Client: The target is a Patescibacteria group protein with an SNase domain and a nucleic acid-binding-like OB-fold: MPKTKITEVIDGDTIKGPRKTFIRLAGVDAPEMGTKGGAAAKNELKDMVLGKTVSYTEDAISYGRIVGEVKLGSKSVNREMKKFVKKI

The starting antibody Fv, with VH and VL each numbered sequentially, is: VH: EVQLVESGGGLVQPGGSLRLSCAASGFTFSDYAMHWVRQAPGKGLEWVASIAPKSGTTSYADSVKGRFTISADTSKNTAYLQMNSLRAEDTAVYYCARARELYIESLSIPGWFAYWGQGTLVTVSS VL: DIQMTQSPSSLSASVGDRVTITCRASQSSRSPVAWYQQKPGKAPKLLIYSNTTLLSGVPSRFSGSRSGTDFTLTISSLQPEDFATYYCQQGDDLLNLWTFGQGTKVEIK

Predicted structure:
């Protein structure tokens, strides 16, 4: 399973690693940037993964991004973000 | 609230020209790709053209290459479709649509059309 | 060029039925699909994108899946408001091209 360090969080469902590696969290429908919920989702994802090394699957490729499942150790980032988005 | 409003449709003769407009509001216009999709009467959906306003990158369906030009004016939050050399088979309702995903410069134009206007009818008939 | 072959072209079903609509891509690709609902005289509405992701506000009876080049939209318990035409859509990342299936009309018996 490939791994990457997270250098930037783009929004509540998209993260970036080195060498322009972009990963879109499969199954997460975060609120859009420019809304209160969008900022909250981005910040939650940032708190969870920024500066850390994650493992990910490559379920699909869409417009230059990997779409997949992201894990931090045994923790599913996708599952945690789905739960967070439902609450906000 | 994201809103897209098409205008500029009408009746035109074969070989004629028409310019469609898509006025956008409720989001940062340059951050998202804009698309034109058409639907001939009683038929399915057909993608026509796309633009990423931030980079100026465009793409066209083969059926319209060389005849149609998509453009955007970020100061007016408006995308345009200039249609030249119109044919009877161009008769359709034309929708503008906005991508779901934020446009990231240097990547491909995103799809997944989350927002649509109500459409504008173009009729090409003699 | 990607071609999307959608089946069936139409179907009739009763309220409560499980309905399955399939799109098959003509080329093997990793590109995910989106699913749209369109009612007469209205613009399409996005239901599902990235194969399986429900757009906020879409009822949980809608689901999407993929097996190889076959993509499926399922309505687990058909409701009267689900009478509509459904379209799949796939993109080509390299060419910035988008292709719709020809549509599936769902009629309530």
């Amino acid at each position: 399973m490939p791994k990457t360090k997270i250098t930037e969080v783009i929004d509540g469902d998209t993260i970036k690693g080195p060498r322009k590696t972009f990963i879109r969290l499969a199954g997460v429908d975060a609120p859009e940037m420019g809304t209160k919920g969008g900022a909250a989702a981005k910040n939650e994802l940032k708190d969870m993964v920024l500066g850390k090394t994650v493992s990910y699957t490559e379920d699909a490729i869409s417009y230059g991004r990997i779409v997949g499942e992201v894990k931090l150790g045994s923790k599913s980032v996708n599952r945690e973000m789905k739960k967070f988005v439902k609450k906000i | 609230e994201v809103q897209l409003v098409e205008s500029g449709g009408g009746l035109v003769q074969p070989g004629g020209s028409l310019r469609l407009s898509c006025a956008a509001s409720g989001f940062t216009f340059s951050d998202y790709a804009m698309h034109w999709v058409r639907q001939a009467p009683g038929k399915g959906l057909e993608w026509v053209a796309s633009i990423a306003p931030k980079s100026g990158t465009t793409s066209y369906a083969d059926s319209v290459k060389g005849r149609f030009t998509i453009s955007a004016d970020t100061s007016k939050n408006t995308a345009y479709l200039q249609m030249n050399s119109l044919r009877a088979e161009d008769t359709a309702v034309y929708y503008c649509a906005r991508a779901r995903e934020l446009y990231i410069e240097s990547l491909s134009i995103p799809g997944w059309f989350a927002y649509w206007g109500q459409g504008t009818l173009v009729t090409v008939s003699s | 060029d990607i071609q999307m072959t959608q089946s069936p072209s139409s179907l009739s079903a009763s309220v409560g039925d499980r309905v399955t609509i399939t799109c098959r891509a003509s080329q093997s690709s990793r590109s995910p699909v989106a699913w749209y609902q369109q009612k007469p005289g209205k613009a399409p509405k996005l239901l599902i994108y990235s194969n399986t992701t429900l757009l906020s506000g879409v009822p949980s009876r809608f689901s999407g899946s993929r097996s190889g080049t076959d993509f499926t939209l399922t309505i687990s318990s058909l409701q009267p408001e689900d009478f509509a035409t459904y379209y799949c859509q796939q993109g080509d990342d390299l060419l910035n091209l988008w292709t719709f299936g020809q549509g599936t009309k769902v009629e309530i018996k």

Consultant: All structures and binding outcomes here are computed predictions, not measurements.

Client: If the binder carries VH I104V+L107I, does binding get stronger?

Consultant: No, it is predicted to weaken. Both original side chains rest against target F22. VH V104 keeps that contact and adds a backbone hydrogen bond to target Y63, but VH I107 loses its hold. Shape seems to matter here as well as hydrophobicity. The starting design stays.

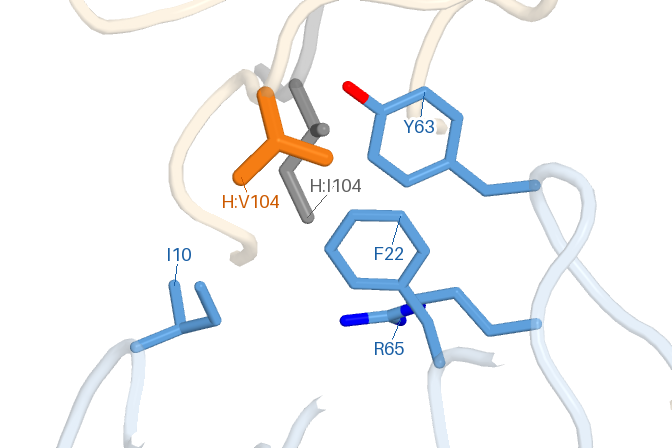
VH I104V near target F22 and Y63, with the old side chain gray, the new one orange and target residues blue. The close-ups each come from a single predicted structure, whose polar contacts are dashed; the description keeps to bonds found in a majority of the models.

Client: Does VH E101D+I104L+W112A reduce affinity?

Consultant: Yes, predicted affinity drops. VH D101 keeps the salt bridges to target R24 and R65, and VH L104 still meets target F22. Alanine, however, gives up most of the tryptophan's packing on target S62 and Y63, and VH Y115 stops packing on target E32. Either loss may contribute.

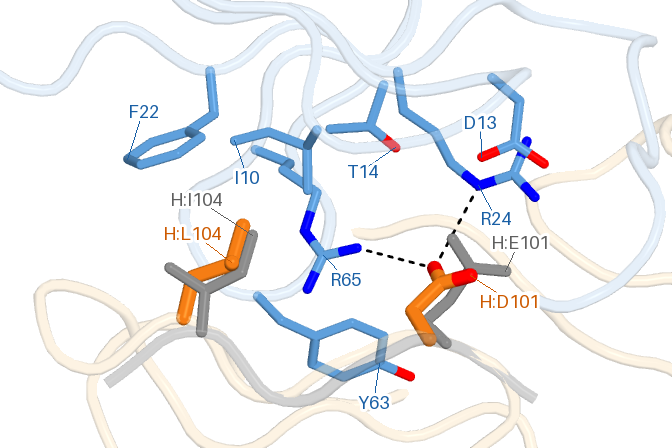
VH E101D+I104L beside target D13, F22, R24 and R65.

Client: Is VH S108P + VL L55K bad news for binding?

Consultant: No, good news: predicted binding rises, and both edits carry forward. VL L55 only grazes target D29, whereas lysine forms a salt bridge with it. VH P108 keeps serine's contact with target Y63 and may stiffen the loop. VH L102 and L107 gain contacts with target R65, although VH E101 loses its salt bridge there.

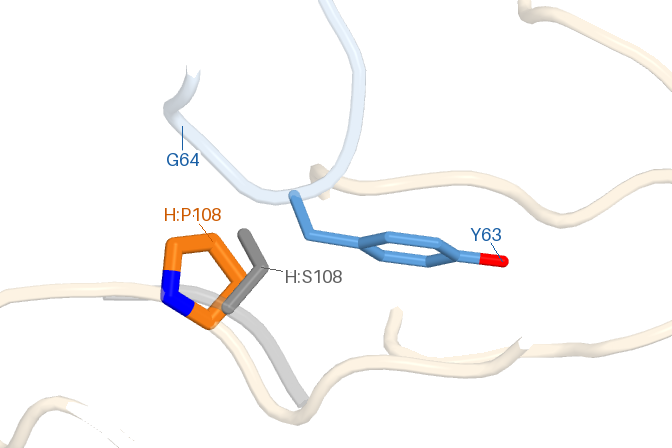
VH S108P beside target Y63 and G64.

Client: Does VH R100S+P108V give the target a stronger partner than the best design so far?

Consultant: No, a far weaker one in the predictions, with no reliable placement on the target. Serine cannot replace the salt bridges from VH R100 to target D13 and D29. That is a plausible cause, though the proline against target Y63 goes too.

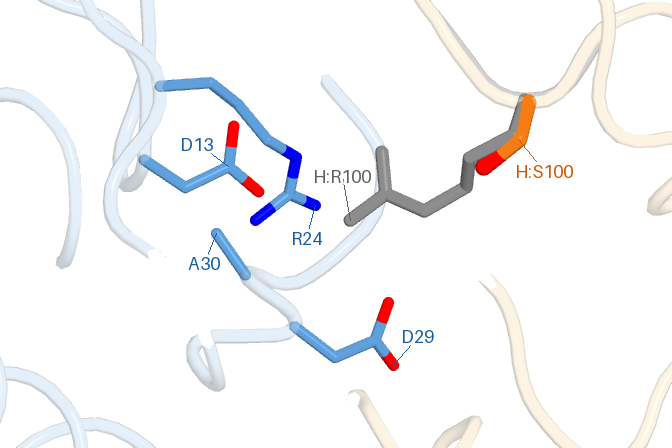
VH R100S with target D13, R24, D29 and A30.

Client: True or false: the VH Y32H+G111F + VL Y49V variant binds less tightly than the best design so far.

Consultant: True, it is predicted to bind much less tightly. The hydrogen bonds from VH Y32 to target E32 and from VL Y49 to target R24 and D29 disappear. VH F111 finds no lasting contact, and VL W98 lets go of target Y63, so replacing the glycine may distort that area.

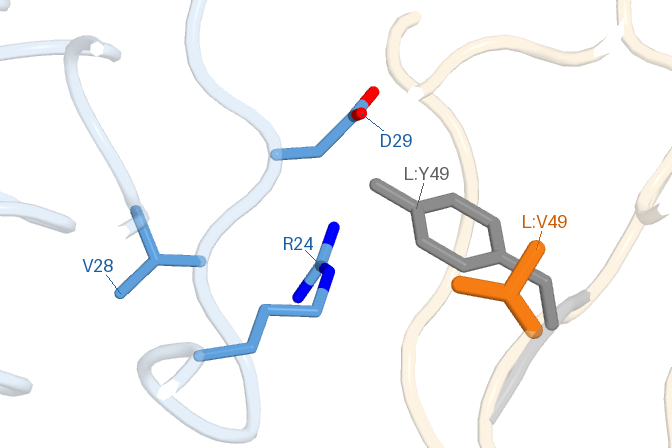
VL Y49V near target R24, V28 and D29.

Client: My colleague thinks VH I104V+L107N+G111I binds more poorly than the best design so far. Is that so?

Consultant: Yes, far more poorly by prediction, and no dependable bound arrangement emerges. The edits shrink one hydrophobic partner of target F22, make the other polar and add bulk beside target Y63. Their effects cannot be separated.

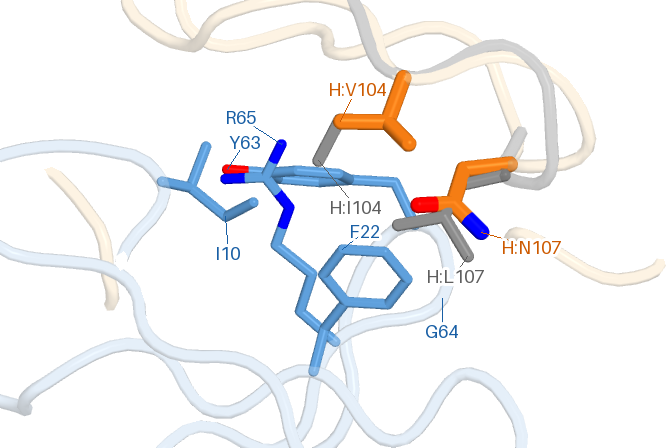
VH I104V+L107N near target F22, G64 and R65.

Client: With VH L102N + VL Y49G, would binding get stronger?

Consultant: No, it is expected to weaken instead. VH N102 retains the backbone hydrogen bond to target R65 but loses leucine's packing on target D11. Glycine removes the tyrosine's contacts with target R24 and D29.

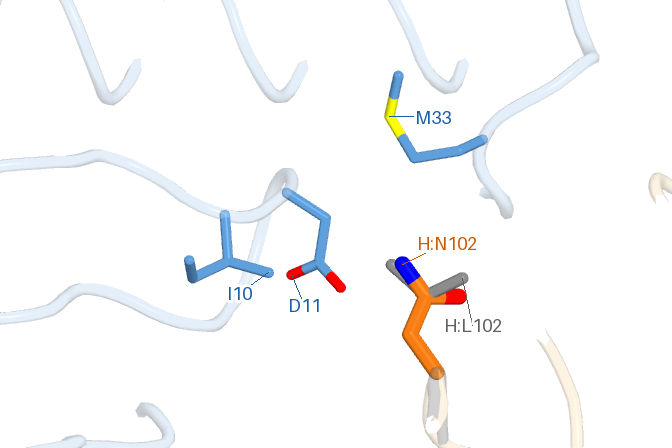
VH L102N with target I10, D11 and M33.

Client: Does VL P32F+S50G+T53Y lower affinity?

Consultant: Yes, computed affinity falls sharply. VL F32 adds packing on target I61, and VL Y53 reaches target A26 and V67. But threonine's hydrogen bond to the target G27 backbone is gone, VL G50 has no stable contact, and VL W98 stops packing on target Y63. The rings may be too bulky for the binder to sit as before.

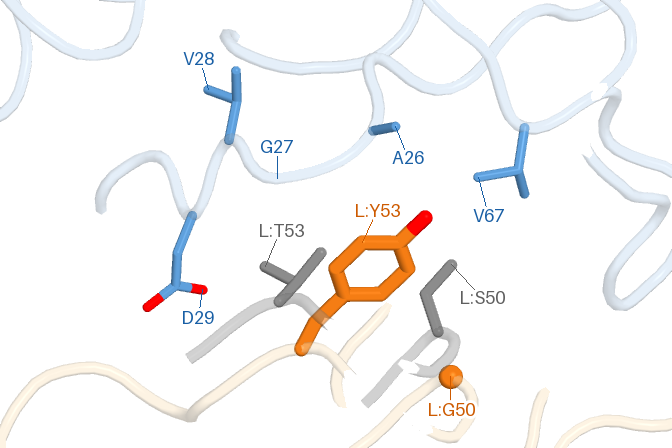
VL S50G+T53Y near target A26, G27, D29 and V67.

Client: Frankly, is VH W112P + VL R30L+L95K bad news?

Consultant: No, modelled binding improves, making this the best design so far. VL R30 has no stable contact by this stage, whereas leucine packs against target A60 and I61 and forms a backbone hydrogen bond with the latter. That may outweigh the packing on target S62 and Y63 lost with VH W112. VL position 95 has no lasting contact either way.

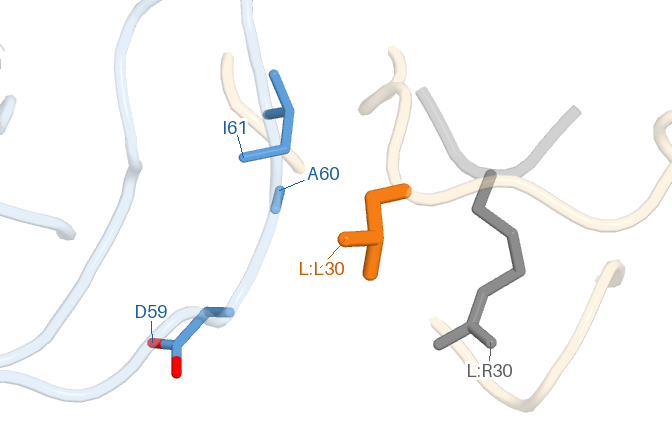
VL R30L beside target D59, A60 and I61.

Client: Does VL S31N+P32L make a stronger partner than that design?

Consultant: No, a weaker one is predicted. VL L32 adds contact with target V67, but VL N31 holds nothing, and VL L30 loses its packing on target A60 and its backbone bond to target I61. The larger residue may push the loop off this strand.

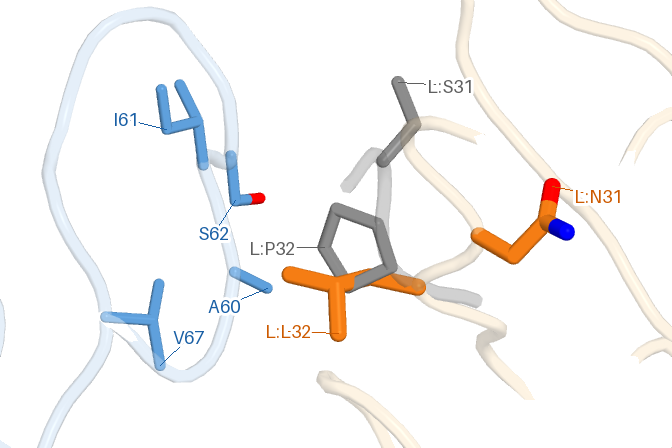
VL S31N+P32L with target A60, I61, S62 and V67.

Client: True or false: VH L107D+Y115H binds less tightly than the best design so far.

Consultant: True, according to the prediction. VH H115 preserves tyrosine's hydrogen bond and packing with target E32, while VH D107 loses leucine's contacts with target F22, G64 and R65. Putting a charge at that hydrophobic contact is the likelier cost.

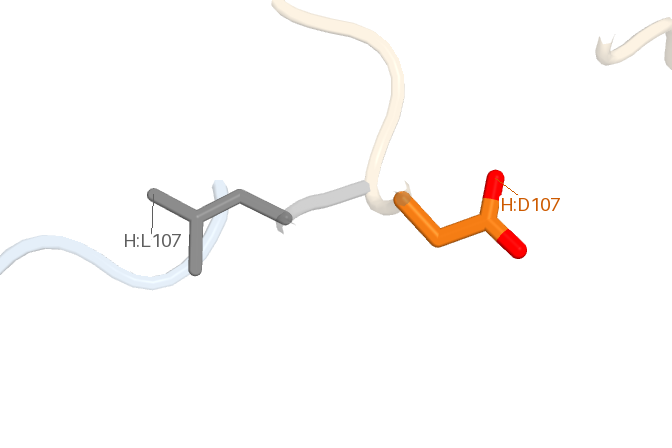
VH L107D, with the old binder laid onto the new pose and no target residue near enough to draw.

Client: Is my colleague right that VH Y32P+P108I+G111S binds more poorly?

Consultant: Yes, predicted binding is far poorer, and the binder's position is too uncertain to assign contacts. Beforehand, VH P108 rests on target Y63, VH G111 brushes it, and VH Y32 skims target E32 and M33. Every edit adds or removes a proline or glycine, so altered loop shape is a reasonable suspicion.

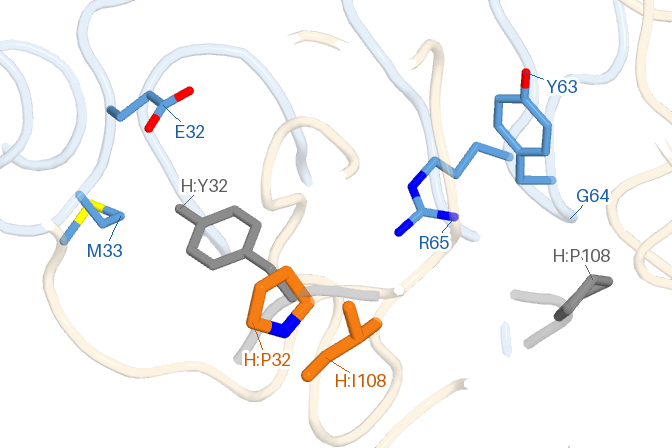
VH Y32P+P108I laid onto the earlier design's pose, near target E32, M33 and Y63.

Client: If the binder carries VL S31G+P32L+D93E, does it bind more strongly?

Consultant: No, modelled binding weakens. VL E93 keeps the hydrogen bonds to the backbone of target Y63 and G64, but both it and VL L32 lose target S62. VL L30 also releases target A60 and I61, echoing the other variant with VL P32L.

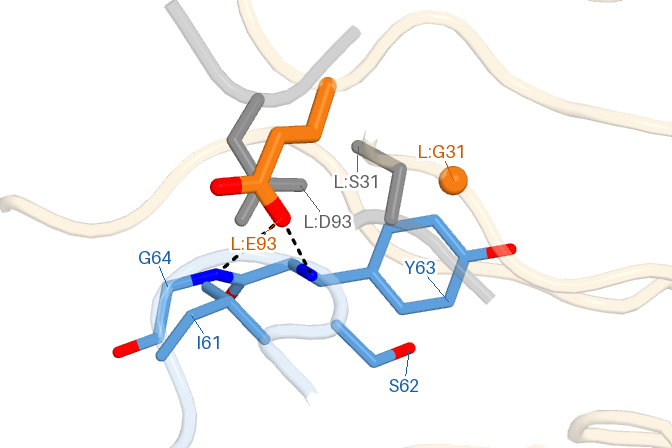
VL S31G+D93E beside target I61, S62, Y63 and G64.

Client: Does VH R100Y+L107K + VL T53N reduce affinity?

Consultant: Yes, the predicted loss is large, with no trustworthy bound structure. The edits remove the charge paired with target D13 and D29, put lysine where leucine meets target F22 and R65, and replace the threonine bonded to target G27. Any of these could matter.

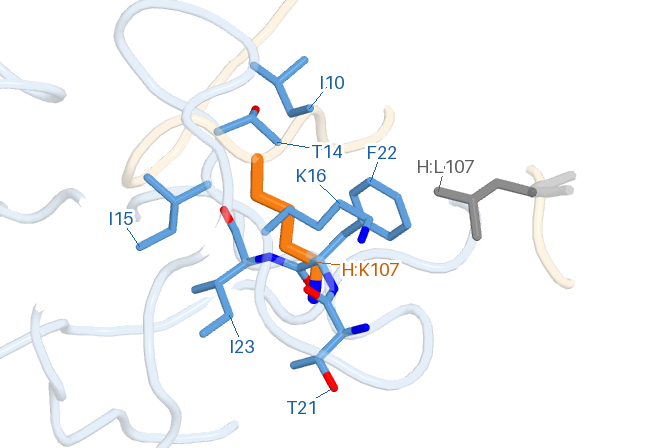
VH L107K laid onto the earlier design's pose, near target T14, T21 and F22.

Client: Is VH L107W+G111Y bad news for binding?

Consultant: Yes, predicted binding suffers badly. VH W107 still covers target F22 and G64, trading target R65 for K20. VH Y111 finds no partner, while VL D93 loses its bond to target G64 and VL W98 its packing on target Y63. This again suggests little tolerance for a side chain at VH 111.

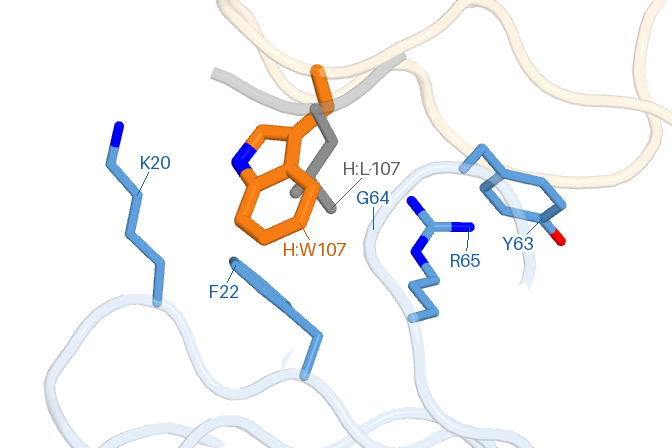
VH L107W with target K20, F22, G64 and R65.

Client: Does VL S31T+P32A give the target a stronger partner than the best design so far?

Consultant: Yes, a stronger one is predicted, and both edits are kept. Where serine only brushes target I61, VL T31 hydrogen-bonds to its backbone and packs against target A60. Alanine makes less contact than proline but may let the chain settle differently: VL S50 now packs against target V67, and VL R66 bonds to the target D59 backbone, though VL L30 loses its backbone bond.

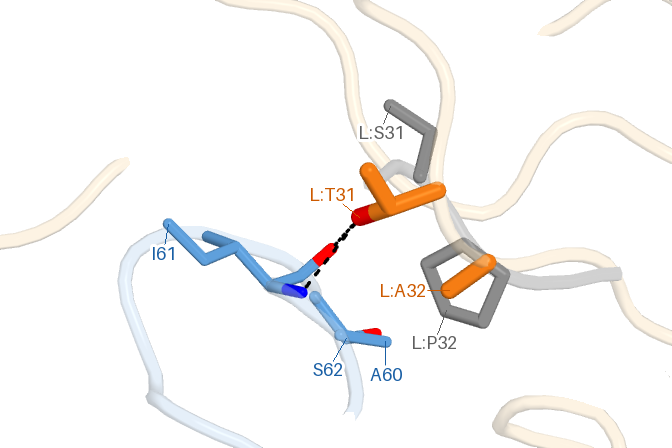
VL S31T+P32A beside target A60, I61 and S62.

Client: True or false: VL T31I+Y49N binds less tightly than that design.

Consultant: False; predicted binding is roughly equal, and the edits are not kept. Hydrogen bonds from these positions to target I61, R24 and D29 vanish, while VL L30 regains its backbone bond and VH I104 reaches target I10. The contacts do not clearly explain the tie, but VL Y49 appears replaceable here.

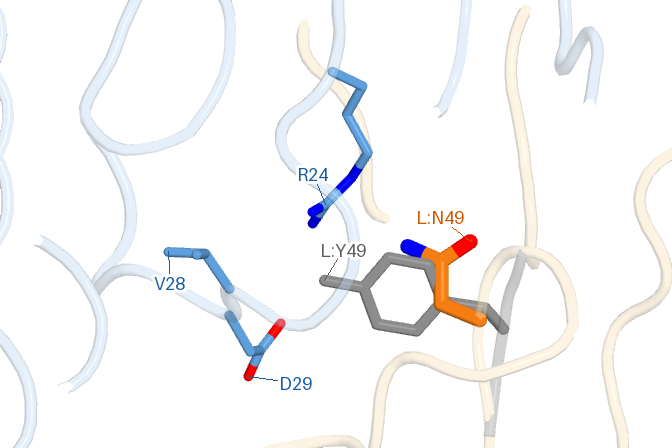
VL Y49N near target R24, V28 and D29.

Client: Which design is best overall?

Consultant: The one carrying VH S108P+W112P and VL R30L+S31T+P32A+L55K+L95K. It has a confidently modelled interface and is predicted to bind far better than the start: VH: EVQLVESGGGLVQPGGSLRLSCAASGFTFSDYAMHWVRQAPGKGLEWVASIAPKSGTTSYADSVKGRFTISADTSKNTAYLQMNSLRAEDTAVYYCARARELYIESLPIPGPFAYWGQGTLVTVSS VL: DIQMTQSPSSLSASVGDRVTITCRASQSSLTAVAWYQQKPGKAPKLLIYSNTTLKSGVPSRFSGSRSGTDFTLTISSLQPEDFATYYCQQGDDLKNLWTFGQGTKVEIK

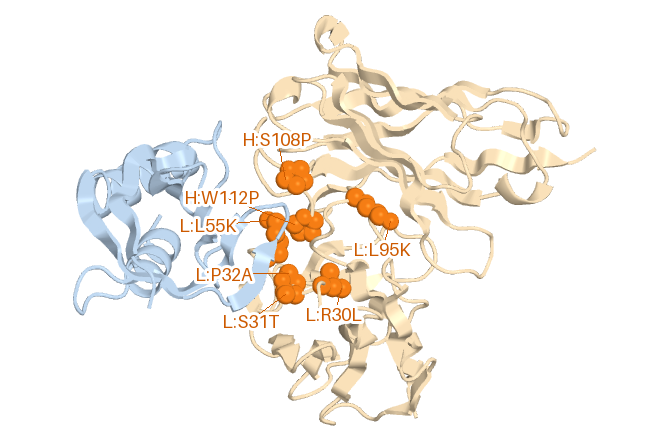
The whole final complex, with the target pale blue, the binder pale orange and side chains that differ from the start as orange spheres.

Client: What does this target want from a binder?

Consultant: The predictions favor positive charges facing its acidic loop residues: VH R98 at target E32, VH R100 at target D13 and D29, and VL K55 at target D29. VH E101 supplies the opposite charge for target R24. They also favor aliphatic VH I104 and L107 against target F22, and prolines at VH 108, 110 and 112 around target Y63. Along the target strand from D59 to S62, they favor hydrogen bonds to the backbone, with threonine at VL 31 and a small residue at VL 32.

They argue against replacing VH R100, L107 or G111, or adding bulk at VL 32. Every variant combines edits, so these preferences are inferred from patterns, and none is isolated to one residue.